User: An arginine on a helix, beside a row of small hydrophobic side chains, marks this site on a stress-response A/B barrel domain-containing protein from Microbacteriaceae. The binder is a nanobody, and both chains are numbered sequentially, with no antibody scheme.

Target: MIKHIVIWRLAAEDASARAASTTAIKEALEPLATVIPGIRSLTVHGNAAFPDANWDVVLLSEFDSVEALEGYQVHPEHVRAAAIVREHVTQRASVDVEA

Starting binder: QVQLVESGGGPVEAGGSLRLSCAASGRTSGLLYMAWFRQAPGKEREFLSVLELVLGETSIADSVKGRFTMSRDPAKITVYLQMNGLKPEDTAVYYCAASSDLWFLKKDYTKEFHDWGQGTQVTVSS

This is the structural model for those sequences.
């Protein structure tokens, strides 16, 4: 089992636009868990504290295997969702850990 | 690792055409992008075109829009750069590049590509 953790910084500066961006990222990515095989869980959350120090949005996901994670990365539905997410963010970082 | 082999370069008269090819081999299952760059003598490497391998979308640099077209062979992981109306200033080494990284968030395509071919020389005479 692989935990796939991604964090982003949002492009928007104003609070209303930042909330809308967080919702857009959540709506683009969370439905993939029911469409793409091998996803055990996938949720998106906004940062709750320390906005000057912390990144803005997190993806918390788990996959059956590294192979399932690779399939997700190249799946057409993920590629479409990523194009939406890229419109809302300026930076991305990720880590994949065994669970 | 991905191995990239460019071909189709060579000398050509001004106004002529060339089609460059780049064949990918090795570990290709995770590839998402293939791209063309060029480097003229004394200049920095210049982005020309990129193709997204899953959905087939392409982008062409403004400097060559209307003259250069990127395409792929649907049966294999091979991309092409069709170059028409060639000018002496198109003389350069042309490079193929590949990436498995979906998430390049800036317009600096060079930093998003980690696999590169050896290049093919294009020389346009006047």
């Amino acid at each position: 089992m692989i935990k796939h953790i991604v964090i982003w910084r949002l492009a928007a500066e104003d609070a209303s636009a930042r909330a809308a961006s967080t919702t857009a990222i959540k709506e683009a990515l969370e439905p993939l868990a029911t469409v793409i095989p091998g996803i055990r869980s996938l949720t998106v959350h906004g940062n709750a504290a320390f906005p000057d120090a912390n990144w803005d949005v997190v993806l918390l996901s788990e996959f059956d295997s590294v192979e399932a994670l690779e399939g997700y990365q190249v799946h057409p539905e993920h590629v479409r969702a990523a194009a939406i997410v890229r419109e809302h963010v300026t930076q991305r970082a990720s880590v994949d850990v065994e669970a | 690792q991905v191995q990239l082999v460019e071909s189709g370069g060579g000398p050509v008269e001004a106004g002529g055409s060339l089609r460059l090819s780049c064949a990918a081999s090795g570990r290709t299952s995770g590839l998402l992008y293939m791209a063309w760059f060029r480097q003229a003598p004394g200049k920095e490497r210049e982005f020309l075109s990129v193709l997204e391998l899953v959905l087939g979308e392409t982008s062409i640099a403004d400097s060559v829009k209307g003259r250069f077209t990127m395409s792929r062979d649907p049966a294999k992981i091979t991309v092409y750069l069709q170059m028409n109306g060639l000018k002496p200033e198109d003389t350069a080494v042309y490079y193929c590049a590949a990436s498995s990284d979906l998430w390049f968030l800036k317009k600096d395509y060079t930093k998003e590509f980690h696999d590169w071919g050896q290049g093919t020389q294009v020389t346009v005479s006047s």

How do they meet?

Model: Every structure and binding effect here is computed, not measured. The arginine is the target's Arg86. In the binder's CDR3, Leu102 makes a backbone hydrogen bond to it and touches Val79 and Ala82, while Trp103 lies against Ala82, Val85, Arg86 and Arg92. In CDR2, Val54 and Leu55 together cover the target's Pro76, Val79 and Arg80. In CDR1, Leu32 meets the target's Val74, and Arg27 forms a salt bridge with its Glu70.

User: Each mutation goes into the best binder so far, the baseline. What would you anticipate from G30N?

Model: A large predicted decline. The binder's Gly30, in CDR1, only grazes the target's Val74, and with asparagine the design has no reliable docking position. A polar amide may suit this hydrophobic neighbor poorly.

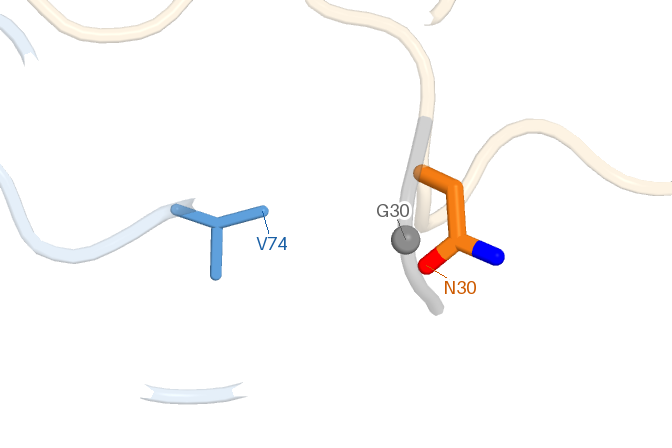
G30N beside Val74, with the old side chain gray, the new one orange and target residues blue. These views use one predicted model apiece and draw its polar contacts as dashes; the discussion ignores those that don't recur across predictions.

User: How would binding shift with L102Y?

Model: It would likely weaken. Leu102 fits against the target's Val79 and Ala82, but the tyrosine design finds no dependable placement. The longer, polar-tipped ring may be too much for that space.

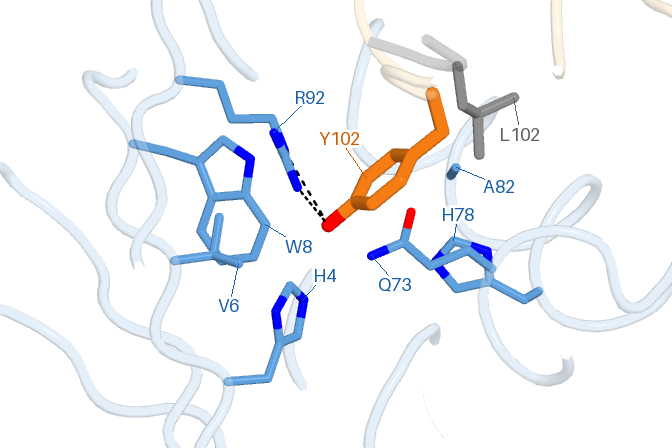
L102Y with target residues including Trp8, His78 and Ala82.

User: Does G30L leave binding better or worse?

Model: Better, by prediction. Where glycine brushes the target's Val74, leucine rests against Glu70. Glutamate has a nonpolar stem beneath its charge, which plausibly gives leucine a surface to cover. Leu30 joins the baseline.

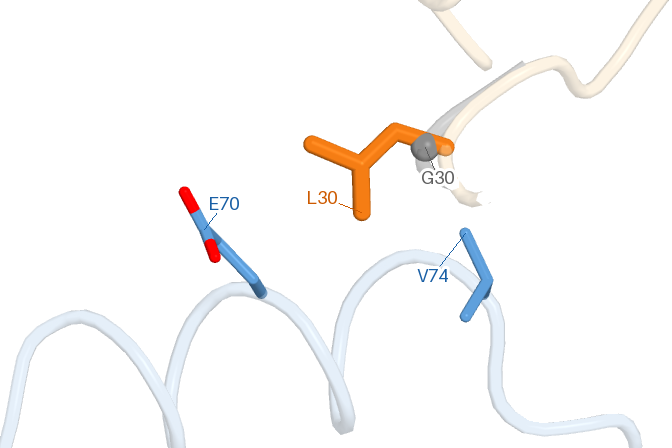
G30L with the target's Glu70 and Val74.

User: Does binding rise after L30F?

Model: No, it is predicted to fall. Phenylalanine keeps the contact with the target's Glu70, and the binder's Leu105 even gains one with Arg86, so the contacts don't explain the loss. Leucine may simply fit better than a rigid ring.

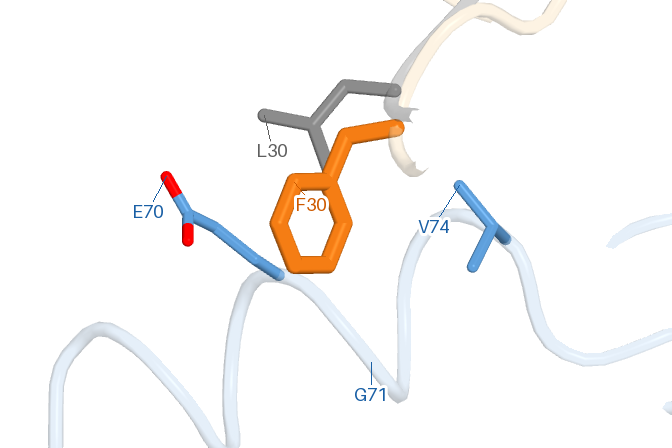
L30F with the target's Glu70, Gly71 and Val74.

User: What would you expect from E52L, in CDR2?

Model: A decline in predicted binding. Glutamate and leucine both lie against the target's Val79, and the binder's Leu105 again picks up Arg86. The contacts offer no explanation, but a hydrophobic neighbor evidently doesn't always call for a hydrophobic replacement.

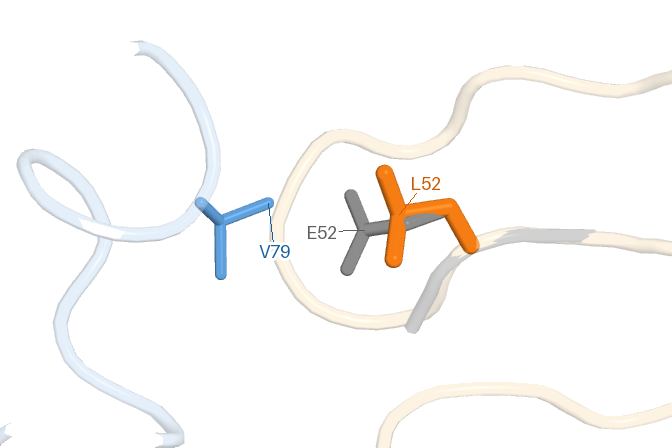
E52L beside the target's Val79.

User: How would binding respond to S29R?

Model: It would probably strengthen. The binder's Ser29, in CDR1, hardly reaches the target's Val74, whereas arginine forms a salt bridge with Glu70. That charge pairing seems to outweigh a lost contact between the binder's Leu105 and the target's Thr90. Arg29 is carried forward alongside Leu30.

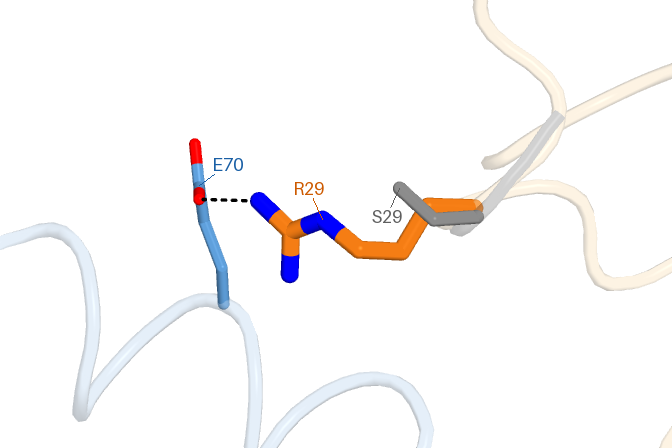
S29R with the target's Glu70.

User: Is F104D better or worse than the baseline?

Model: Worse, in the model. The binder's Phe104, in CDR3, lies across the target's strand residues Thr90, Gln91 and Arg92. Aspartate holds no lasting contact, despite the arginine there. The binder's Leu30 gains Val74, but that apparently cannot make up for losing the ring.

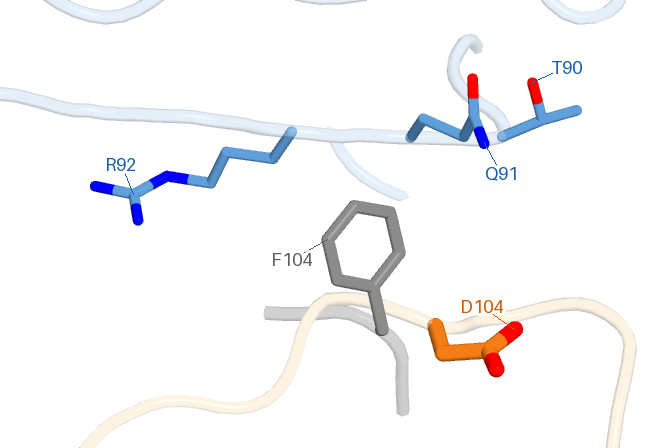
F104D with the target's Thr90, Gln91 and Arg92.

User: Does E52R raise binding?

Model: No, predicted binding falls sharply. The binder's Glu52 sits against the target's Val79, and with arginine no convincing complex emerges. Greater length or reversed charge could be responsible, and this design cannot separate them.

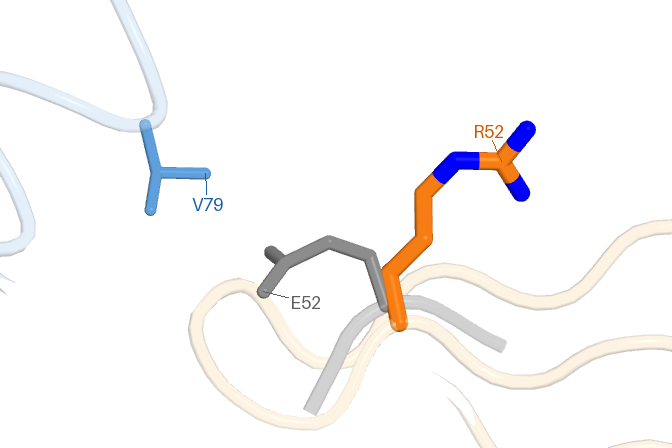
E52R beside the target's Val79.

User: What outcome do you anticipate for L32F?

Model: A predicted improvement. The binder's Leu32 touches only Val74 on the target, while phenylalanine spans Gln73 and Val74, and the binder's Leu105 regains Thr90. The broader ring probably covers more of the helix. Phe32 enters the baseline with Arg29 and Leu30.

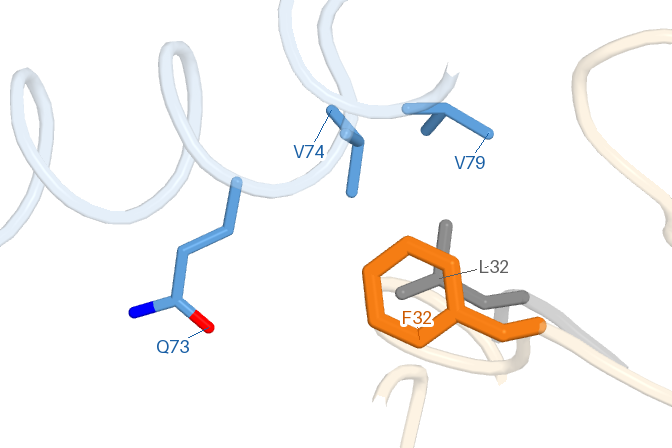
L32F with the target's Gln73, Val74 and Val79.

User: How would binding change with Y33L, next door?

Model: It would likely weaken a great deal. The binder's Tyr33 hydrogen-bonds to the target's Arg86, and leucine makes no consistent contact. It lacks both the reach and the hydroxyl, which suggests this polar link matters, though the ring may also support the binder's loops.

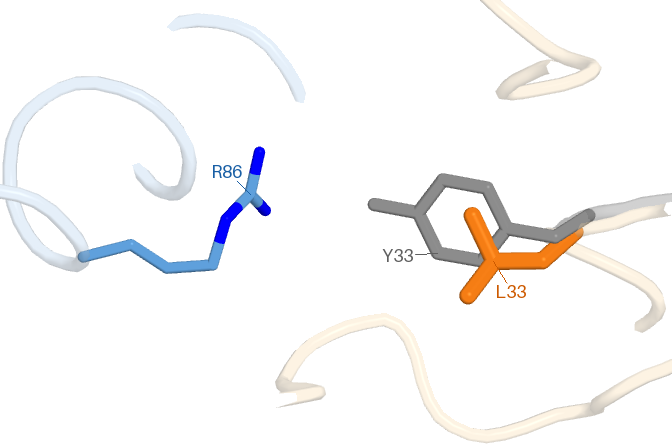
Y33L with the target's Arg86.

User: Does F104T come out better or worse?

Model: Worse, as modelled. In this baseline the binder's Phe104 only skims the target's Arg86. Threonine has no stable contact, and neighboring Leu105 loses the target's Thr90 and Gln91. Since aspartate also fares poorly, the ring may help shape CDR3 even when it touches little itself.

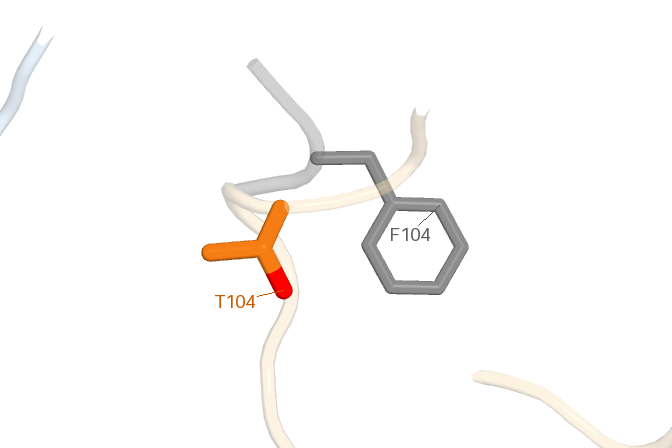
F104T, with no target residue near enough to be drawn.

User: Does binding go up with L55V?

Model: No, the prediction drops steeply. The binder's Leu55 nestles against the target's Pro76, Val79 and Arg80, and the valine design has no trustworthy pose. Valine is still hydrophobic, but it is shorter and branches nearer the backbone, so it probably cannot span that patch.

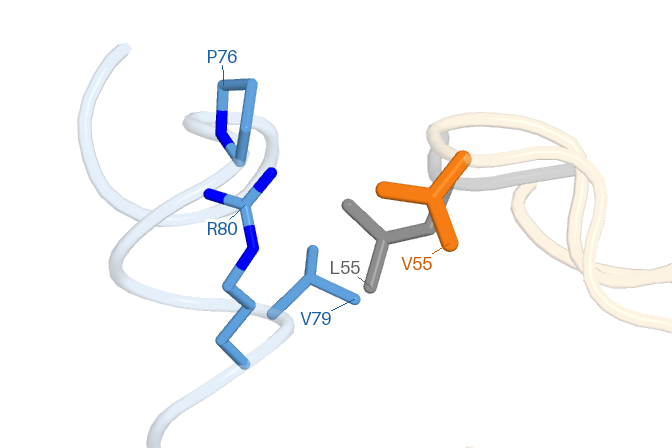
L55V laid onto the earlier design's pose, with the target's Pro76, Val79 and Arg80.

User: What would you anticipate from H114K?

Model: Essentially no predicted change. Neither histidine nor lysine at this CDR3 position keeps contact with the target, which probably explains the indifference. The baseline retains His114.

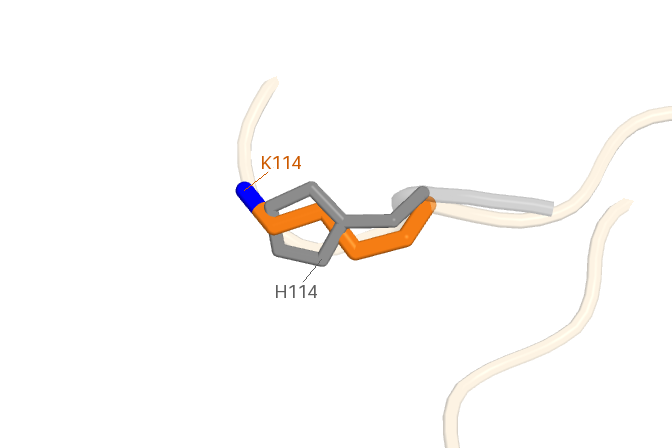
H114K, with no target residue close enough to appear.

User: How would binding shift with E52W?

Model: It would probably weaken greatly. The binder's Glu52 now just brushes the target's Val79, while tryptophan presses on Val79 and Ala83, so added contact doesn't account for the result. Leucine, arginine and tryptophan all remove the negative charge, which may be useful near the target's arginines, although no salt bridge is seen.

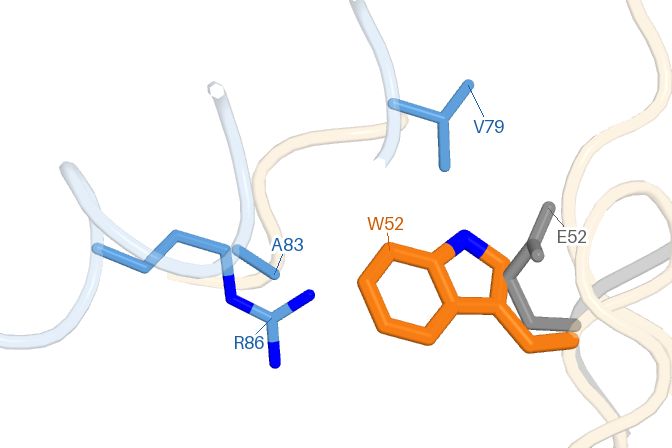
E52W with the target's Val79, Ala83 and Arg86.

User: Is binding better or worse with L55G?

Model: Far worse, by prediction. Glycine removes the side chain that covers the target's Pro76, Val79 and Arg80, and the binder's placement becomes uncertain. Together with valine, this suggests the position needs leucine's reach.

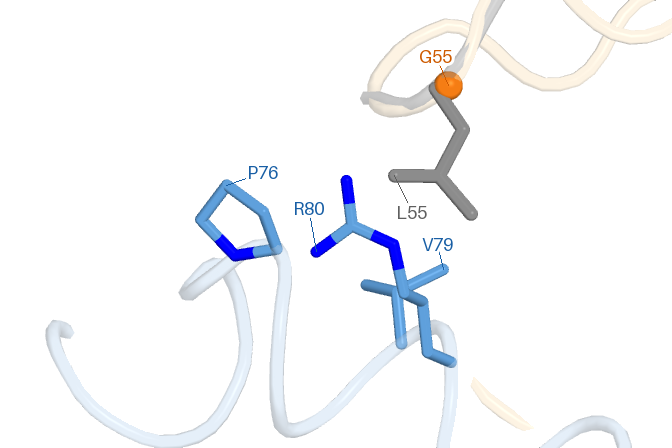
L55G overlaid on the earlier design's pose, with the target's Pro76, Val79 and Arg80.

User: Does binding rise after F32A?

Model: No, it is expected to fall heavily. The binder's Phe32 covers the target's Gln73 and Val74, and alanine keeps hold of neither, though the binder's Val54 picks up Val74. Predicted binding improves from alanine to leucine to phenylalanine, consistent with a surface that rewards nonpolar bulk.

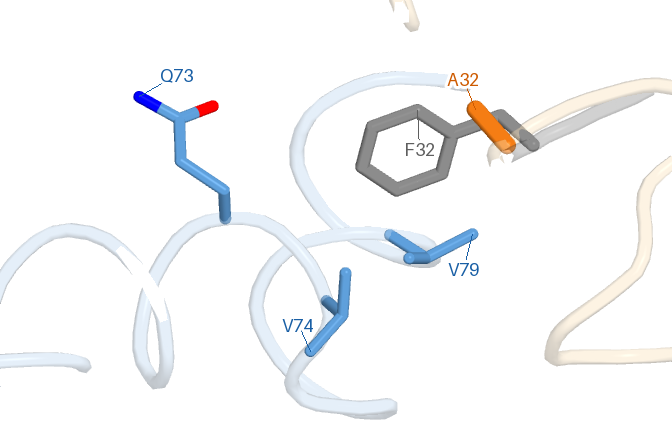
F32A with the target's Gln73, Val74 and Val79.

User: Which design is best overall?

Model: The one combining S29R, G30L and L32F, all in CDR1. It is predicted to bind far better than the starting nanobody, with moderate confidence in the interface.

Final binder: QVQLVESGGGPVEAGGSLRLSCAASGRTRLLFYMAWFRQAPGKEREFLSVLELVLGETSIADSVKGRFTMSRDPAKITVYLQMNGLKPEDTAVYYCAASSDLWFLKKDYTKEFHDWGQGTQVTVSS

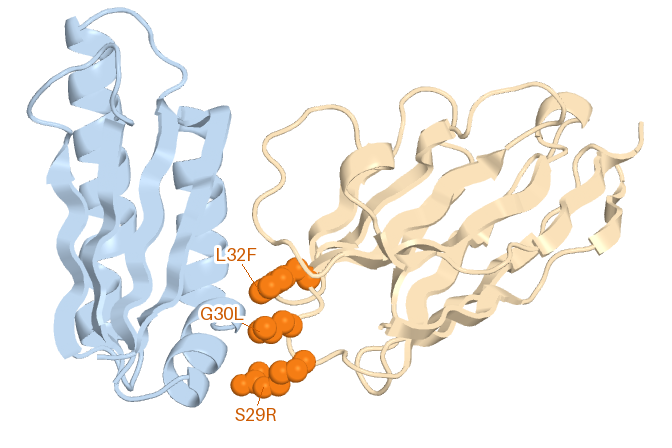
The final complex, with the target pale blue, the binder pale orange and side chains that differ from the start as orange spheres.

User: What does this target want from a binder?

Model: The predictions favor nonpolar side chains of the right size along its helical face: leucine at binder position 30 against Glu70, phenylalanine at 32 over Gln73 and Val74, and Val54 and Leu55 around Pro76 and Val79. In CDR3, Leu102 and Trp103 cover Ala82 and its neighbors, while Leu105 reaches from Arg86 to the strand at Val89 through Arg92. Val54, Trp103 and Leu105 are never varied, so their case rests on contacts alone.

The target's Arg86 takes hydrogen bonds from the binder's Tyr33 and Leu102 backbone. Arginine is favored at binder position 29, although neither its salt bridge to Glu70 nor that of Arg27 is among the final design's steady contacts. Glu52 and Phe104 appear worth keeping despite touching little.

In the binder, the predictions argue against shrinking positions 32 or 55, putting asparagine or phenylalanine at 30, tyrosine at 102 or leucine at 33, using a small polar residue at 104, and trading Glu52 for a hydrophobic or positive side chain.